# Side-chain swaps in a nanobody against Chryseobacterium glyoxalase

The target is a glyoxalase from Chryseobacterium.

Target sequence: MTTKINLRESLNLPNSEATTPTEIFQNQTLRPILKLQNDLYISLFTNYAIRQNSDFNALPSSKKAVMIEQSLQKDNVLKNTFIGMTIGMFTVEEMEVYISDSKVFNKRIITMLIERLKSGFKK

Starting nanobody, numbered sequentially along the chain: QVKLQESGGGLVQPGESLTLSCAVSVRVEDFILVGWYRQAPGKQREMVASISLSGNTAYLDSVKGRFTVSRDNTKNTVKLQMNSLKPEDTAIYYCNARYLSPGSIEHYWGQGTQVTVSS

Computed backbone of the complex, before any changes:
Amino acid sequence: MTTKINLRESLNLPNSEATTPTEIFQNQTLRPILKLQNDLYISLFTNYAIRQNSDFNALPSSKKAVMIEQSLQKDNVLKNTFIGMTIGMFTVEEMEVYISDSKVFNKRIITMLIERLKSGFKK
Amino acid sequence: QVKLQESGGGLVQPGESLTLSCAVSVRVEDFILVGWYRQAPGKQREMVASISLSGNTAYLDSVKGRFTVSRDNTKNTVKLQMNSLKPEDTAIYYCNARYLSPGSIEHYWGQGTQVTVSS
Repeated sequence: MTTKINLRESLNLPNSEATTPTEIFQNQTLRPILKLQNDLYISLFTNYAIRQNSDFNALPSSKKAVMIEQSLQKDNVLKNTFIGMTIGMFTVEEMEVYISDSKVFNKRIITMLIERLKSGFKK
Repeated sequence: QVKLQESGGGLVQPGESLTLSCAVSVRVEDFILVGWYRQAPGKQREMVASISLSGNTAYLDSVKGRFTVSRDNTKNTVKLQMNSLKPEDTAIYYCNARYLSPGSIEHYWGQGTQVTVSS
């Protein structure tokens, strides 16, 4: 439990009075995990993308972004792999929160990963 | 100071109903998950029912179909409707709310209310 938390960087993101508990979980749990595993997500997606289109690395950033978005929205195997990599880093307490609203949190995870991958493939 | 105060417990006969209420001293929607636990003498505390921010509910298998949890954000209350009560439902019932703090998930507990189901 404490070992997984110790791997993460604490992100001191500002919370406004309008910040919902879902946004708090996103900022305090999801973002640090996504940051910790950033290179893993990029590496796995790169291999996947090259298998789908051998010219992936040569694509303009705008076309890479379209492929990222379509792949993570349409390919259930890829999507569930990335979700699994992310929730696998949860403590038991965090997993209980996730299970209570997993559809909401899955959408958040995929949205955040799409943005993180787009950022990772910009020049 | 976050405070949870339960009410509505009591002594009832099998088959009767009770409604438990939990008054929350702050906005109930500030908690990622709220619900009810119970503890019978000599047993571990167990989750009975929970309700998430999106309204998803979860129930202990032995109470499914008999118990209903709800949240009223206007009154800052969490309720547990307990129908068709059985002797095995006898326990102290605790309101619980989970709050997200930096680096942790905190539990807030009420003092508990006794529910006794006797023939």

All structures and outcomes here are computed predictions, and none has been checked by experiment.

## 1. Position 29

With tryptophan in place of the binder's Glu29, the complex shows severely impaired predicted binding. This CDR1 glutamate only grazes the target's Pro21, yet the variant cannot be placed reliably on the target. So faint a contact does not explain the loss, and the starting design remains the incumbent.

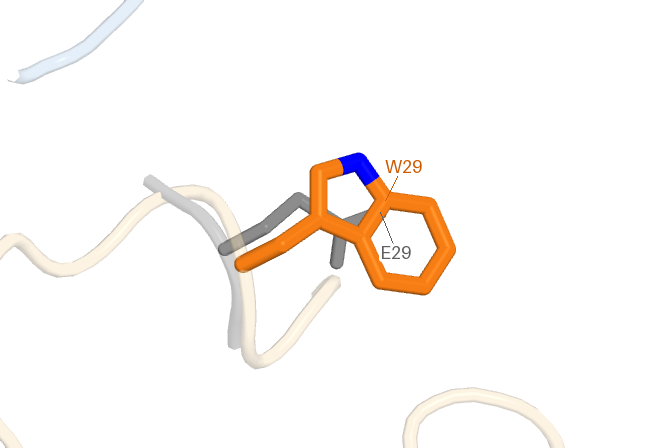
Tryptophan in place of Glu29, with the old side chain gray and the new one orange; target residues, blue in these close-ups, are too distant to appear here. The close-ups each come from a single predicted structure, whose polar contacts are dashed; the text goes by what most predictions agree on, which may be fewer bonds.

## 2. Positions 30 and 33

Putting glutamate in place of the binder's Asp30 and alanine in place of its Leu33 is predicted to weaken binding greatly. In CDR1, Asp30 brushes the target's Pro21, while Leu33 rests against the target's Ser100. Alanine may be too short to keep that contact, but with no dependable model of the variant, neither swap can be singled out.

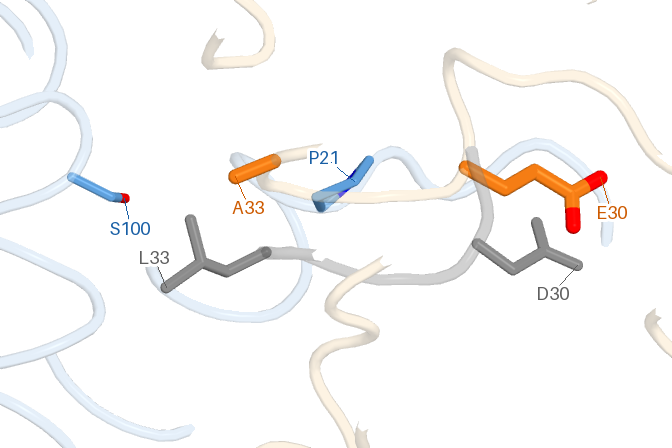
Alanine in place of Leu33 and glutamate in place of Asp30, with the target's Pro21 and Ser100.

## 3. Position 29

Consider arginine in place of the binder's Glu29, which worsens predicted binding. Arginine skims the target's Pro21 just as glutamate does, so the contacts offer no explanation. Since tryptophan also loses here, the negative charge may help at a distance or favor the loop's shape.

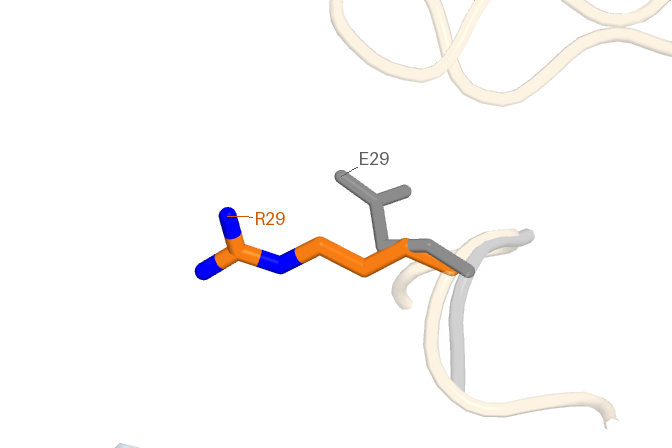
Arginine in place of Glu29, with no target residue near enough to draw.

## 4. Positions 32, 53 and 100

Give the binder glutamate in place of Ile32, lysine in place of Leu53 and phenylalanine in place of Leu100, and it is expected to bind far more loosely than the incumbent. The original side chains, one from each CDR, surround the target's Pro21. Ile32 also reaches the target's Val97, and Leu100 its Ile24 and Phe25.

The variant has no trustworthy binding pose. Burying charges against this greasy patch is a plausible cause, though the swaps are not separated.

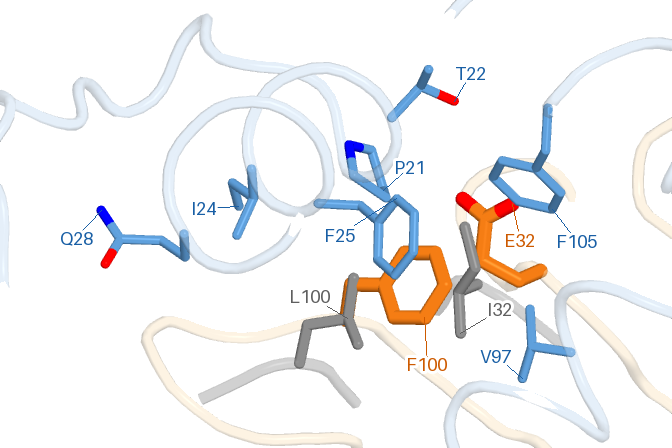
Phenylalanine in place of Leu100 and glutamate in place of Ile32, near the target's Pro21, Ile24, Phe25 and Val97.

## 5. Positions 52 and 98

The predicted outcome of phenylalanine in place of the binder's Ser52 and asparagine in place of its Arg98 is a large loss. Ser52, in CDR2, sits against the target's Ser100 and hydrogen-bonds to its Asp101. Arg98, in CDR3, forms a salt bridge with the target's Glu96. Phenylalanine has no hydroxyl and asparagine has no charge, so either could be why no convincing complex emerges.

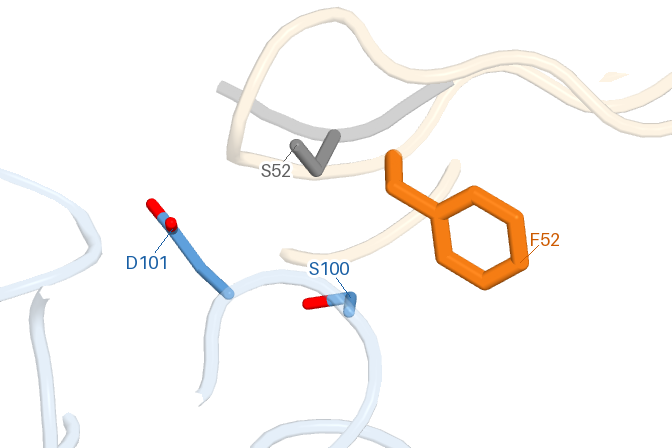
Phenylalanine in place of Ser52, beside the target's Ser100 and Asp101.

## 6. Position 54

With aspartate in place of the binder's Ser54, the modelled complex shows badly impaired binding. The CDR2 serine hydrogen-bonds to the target's Asp101, and the variant's position on the target is uncertain. Most likely, trading a hydrogen-bond donor for a carboxylate sets up repulsion with Asp101.

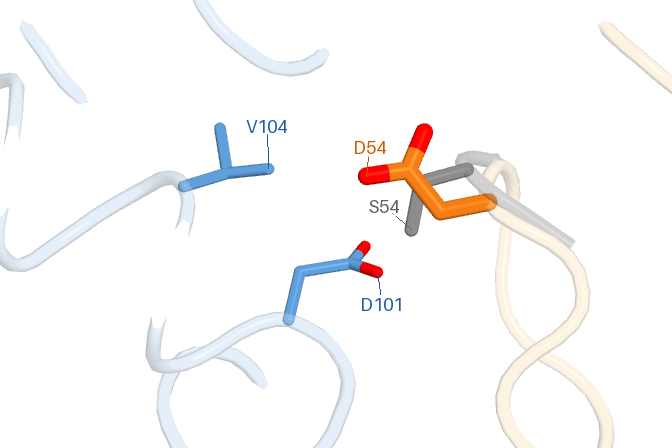
Aspartate in place of Ser54, with the target's Asp101 and Val104.

## 7. Position 53

Putting valine in place of the binder's Leu53 strengthens predicted binding. Valine keeps leucine's contact with the target's Pro21, while the binder's Asn56 loses its hydrogen bond to the backbone of the target's Ser100. The contacts alone do not explain the gain, though a shorter side chain may fit more comfortably against the proline ring. This variant becomes the incumbent, and Val53 carries forward.

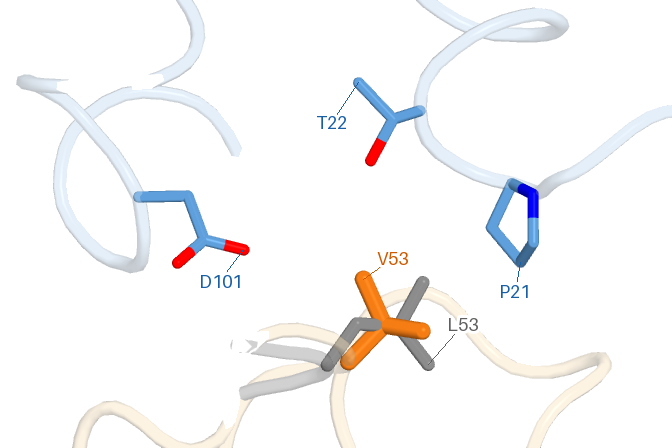
Valine in place of Leu53, with the target's Pro21, Thr22 and Asp101.

## 8. Positions 29, 98 and 107

Consider phenylalanine in place of the binder's Glu29, lysine in place of its Arg98 and phenylalanine in place of its His107, which together worsen predicted binding sharply. Position 29 stays marginal to the target's Pro21. Lys98 still lies against the target's Glu96 but lacks arginine's salt bridge. In CDR3, Phe107 touches the target's Glu93 without the hydrogen bond histidine makes.

These acids probably prefer polar partners to plain contact, and keeping a positive charge at 98 does not by itself preserve the bridge.

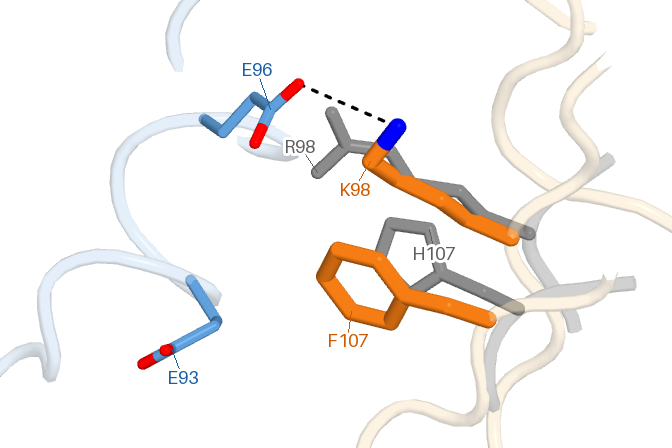
Lysine in place of Arg98 and phenylalanine in place of His107, with the target's Glu93 and Glu96.

## 9. Position 100

With phenylalanine in place of its Leu100, the binder is predicted to be looser than the incumbent. Leucine nestles against the target's Ile24 and Phe25, and the ring keeps those contacts while adding the target's Pro21. The contacts give no clear reason for the loss. Perhaps the ring fits awkwardly among its present neighbors, so Leu100 stays in the incumbent.

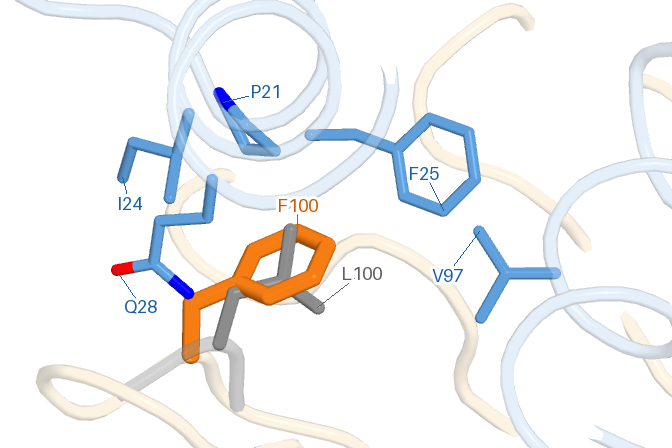
Phenylalanine in place of Leu100, among the target's Pro21, Ile24, Phe25, Gln28 and Val97.

## 10. Positions 52 and 53

The computed outcome of arginine in place of the binder's Ser52 and glutamate in place of its Val53 is a heavy loss. Where serine hydrogen-bonds to the target's Asp101, arginine forms a salt bridge, keeps contact with the target's Ser100 and reaches its Thr22 and Phe105. Glu53 stays against the target's Pro21 and hydrogen-bonds to both the side chain and backbone of its Thr22. The binder's Asn56 also settles against Asp101.

That looks like a richer interface, but crowding long, charged side chains into this spot and stripping away their water may cost more than the bonds repay.

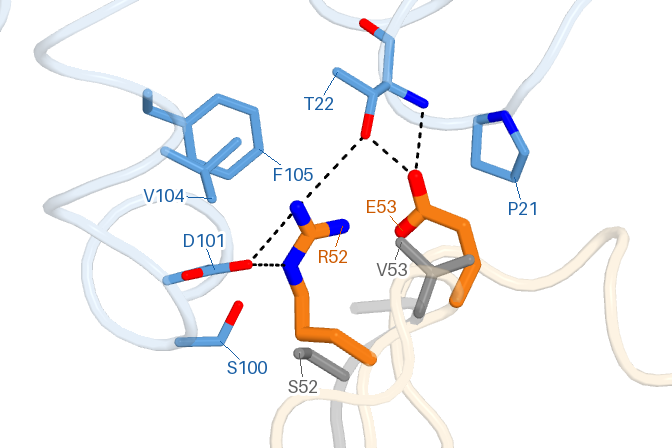
Arginine in place of Ser52 and glutamate in place of Val53, near the target's Pro21, Thr22, Ser100, Asp101 and Phe105.

## 11. Positions 27, 32 and 52

With leucine in place of the binder's Arg27 and proline in place of both its Ile32 and its Ser52, predicted binding is greatly impaired. Arg27, in CDR1, only brushes the target's Glu17, but Ile32 covers the target's Pro21 and Val97, and Ser52 bonds to its Asp101. The variant cannot be positioned with confidence. Proline restricts the backbone and donates no hydrogen bond, so distorted loops are one possible cause.

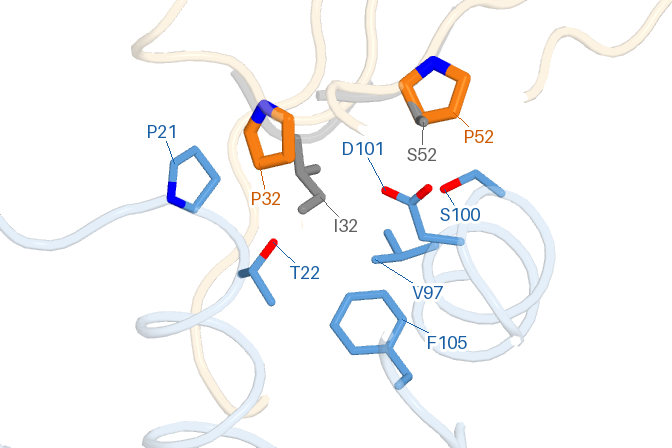
Prolines in place of Ile32 and Ser52, laid onto the earlier design's pose near the target's Pro21, Val97, Ser100 and Asp101.

## 12. Position 56

Putting aspartate in place of the binder's Asn56 is predicted to weaken binding drastically. The CDR2 amide hydrogen-bonds to the target's Asp101, whereas aspartate brings a like charge close to it. The binder's Ser52 gains contact with Asp101, evidently without compensating. Because asparagine and aspartate are nearly the same shape, this points to charge and the lost donor as the problem.

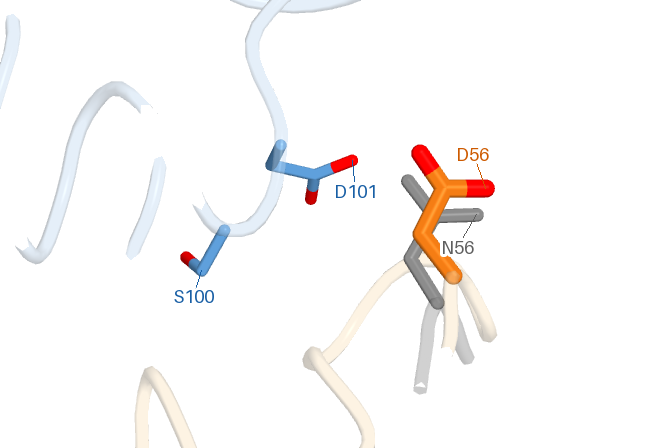
Aspartate in place of Asn56, with the target's Ser100 and Asp101.

## 13. Positions 32 and 100

Consider phenylalanine in place of both the binder's Ile32 and its Leu100, which improves predicted binding. Position 32 shifts from the target's Pro21 and Val97 to its Glu96, Val97 and Ser100. Position 100 shifts from the target's Ile24 and Phe25 to its Phe25, Glu94 and Val97, so both rings meet Val97.

The surroundings adjust too. The binder's Ser54 adds a backbone hydrogen bond to the target's Asp101, its Asn56 trades Asp101 for the backbone of the target's Ser100, and its Pro102 comes to rest on the target's Gln28. The binder's Leu33 loses contact with the target's Ser100, and its Ser101 loses a backbone bond to Gln28.

Phe100 alone loses in variant 9, so adding Phe32 makes the difference, perhaps by letting the other ring settle differently. Phe32 is not tried with Leu100, and both rings join the incumbent.

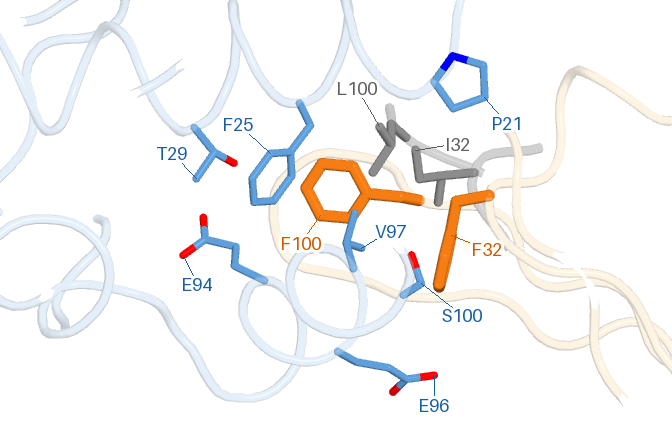
Phenylalanines in place of Leu100 and Ile32, with the target's Phe25, Glu94, Glu96, Val97 and Ser100.

## 14. Positions 54, 101 and 107

Give the binder asparagine in place of both Ser54 and Ser101, plus glutamine in place of His107, and it is expected to bind more tightly than the incumbent. Ser54 bonds only to the target's Asp101. Asn54 bonds to both Asp101 and the target's Thr22, and lies against Asp101 and the target's Val104.

In CDR3, position 101 has no lasting contact before or after, and Gln107 gives up histidine's faint touch on the target's Glu96. The neutral amide at 54 is the likeliest contributor, but it is not isolated. All three swaps carry forward.

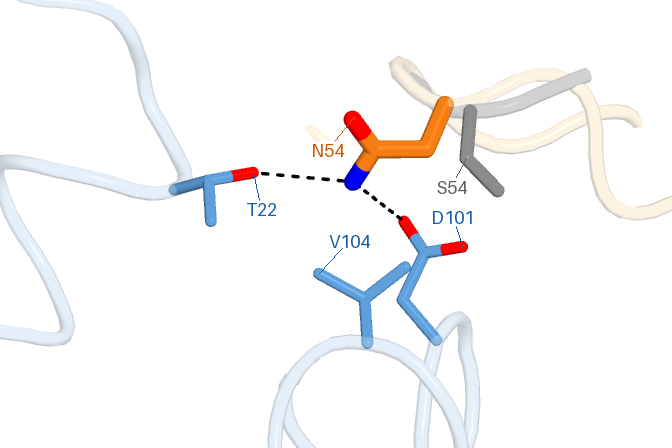
Asparagine in place of Ser54, with the target's Thr22, Asp101 and Val104.

## 15. Positions 29 and 98

The predicted outcome of leucine in place of the binder's Glu29 and threonine in place of its Arg98 is a steep loss. The variant has no reliable placement. Threonine cannot reproduce arginine's salt bridge to the target's Glu96. However, Glu29 is sensitive to single swaps despite merely grazing the target's Pro21, so either change could be responsible.

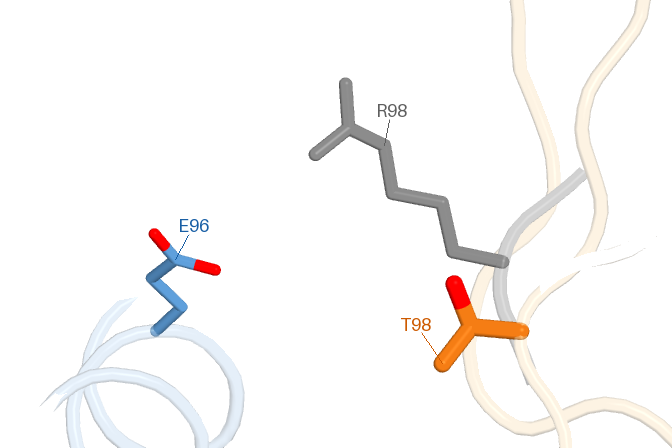
Threonine in place of Arg98, with the target's Glu96.

## 16. Positions 53 and 98

With isoleucine in place of the binder's Val53 and leucine in place of its Arg98, the complex shows far poorer predicted binding. No credible pose emerges. Isoleucine adds a carbon where valine meets the target's Pro21, and leucine removes the charged partner of the target's Glu96. The latter is the more drastic chemical change, although valine's edge over leucine at 53 suggests that size could matter too.

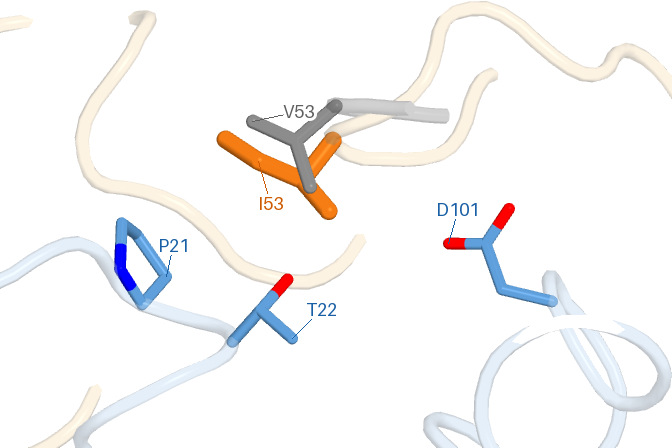
Isoleucine in place of Val53, with the target's Pro21, Thr22 and Asp101.

## 17. Position 32

Putting alanine in place of the binder's Phe32 weakens predicted binding by a wide margin. The ring spans the target's Glu96, Val97 and Ser100, whereas alanine hardly reaches its Pro21 and Val97.

The binder's Phe100 moves from the target's Glu94 toward Pro21, and its Asn54 leaves the target's Val104. The binder's Leu33 regains the target's Ser100, while its Asn56 switches from that residue's backbone to the target's Asp101. Much of this reverses variant 13, suggesting that Phe32 both fills space and organizes its neighbors.

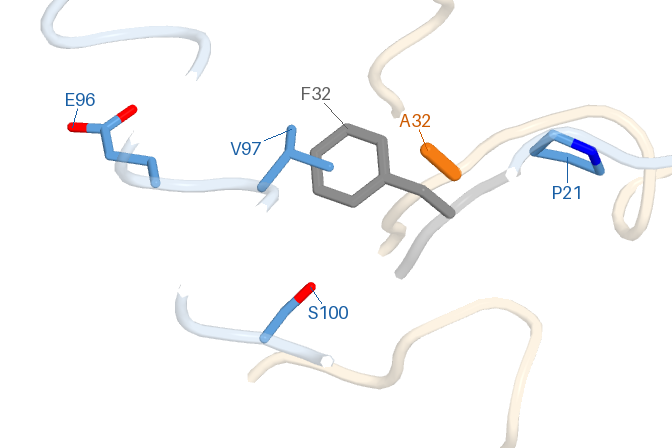
Alanine in place of Phe32, with the target's Pro21, Glu96, Val97 and Ser100.

## 18. Positions 32, 52 and 104

Consider glutamate in place of the binder's Phe32, aspartate in place of its Ser52 and phenylalanine in place of its Ser104, which together make predicted binding much worse. The variant's pose is unresolved. Ser104, in CDR3, has no persistent target contact to lose. The other swaps replace the ring beside the target's Glu96 and the hydroxyl bonded to its Asp101 with acids, so repulsion is plausible at either site.

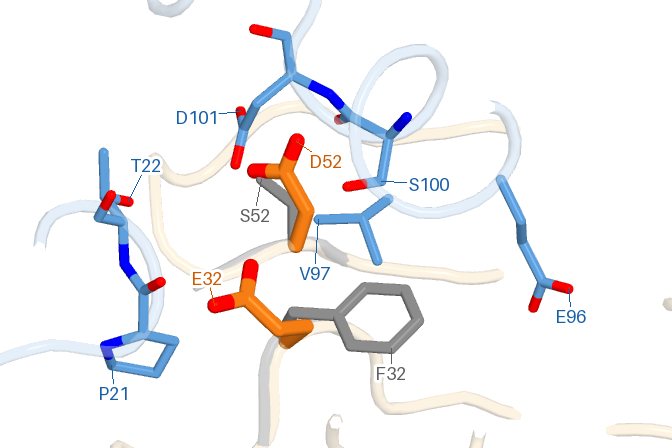
Glutamate in place of Phe32 and aspartate in place of Ser52, laid onto the earlier design's pose near the target's Glu96, Val97, Ser100 and Asp101.

## What this target wants from a binder

The best design overall is variant 14, which carries Phe32, Val53, Asn54, Phe100, Asn101 and Gln107. It is predicted to bind far better than the starting nanobody, with a confidently modelled interface.

Final sequence: QVKLQESGGGLVQPGESLTLSCAVSVRVEDFFLVGWYRQAPGKQREMVASISVNGNTAYLDSVKGRFTVSRDNTKNTVKLQMNSLKPEDTAIYYCNARYFNPGSIEQYWGQGTQVTVSS

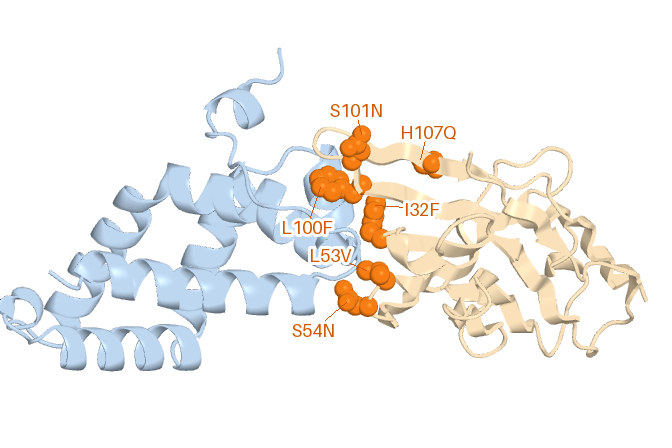
The whole final complex, with the target pale blue, the binder pale orange and side chains that differ from the start as orange spheres.

The predictions favor hydrophobic cover over the target's Pro21, Phe25 and Val97. In the binder, that means compact Val53 against Pro21 and paired rings at 32 and 100, with Phe100 helpful only in company with Phe32. The binder's Pro102 and Ile105 extend the contact to the target's Gln28, Glu93 and Glu96.

Around the target's Ser100 and Asp101, they favor small, neutral hydrogen-bond donors: the binder's Ser52, Asn54 and Asn56. They also favor keeping the binder's Arg98 paired with the target's Glu96, although every swap there comes with others.

The clearest things to avoid in the binder are acids at 54 or 56 and shrinking Phe32. Variants with charges at 32, 52 or 53, or with prolines at 32 and 52, also fare poorly in the predictions, though only combinations are tried. Finally, the predictions favor leaving the binder's Glu29 alone, however little it seems to touch.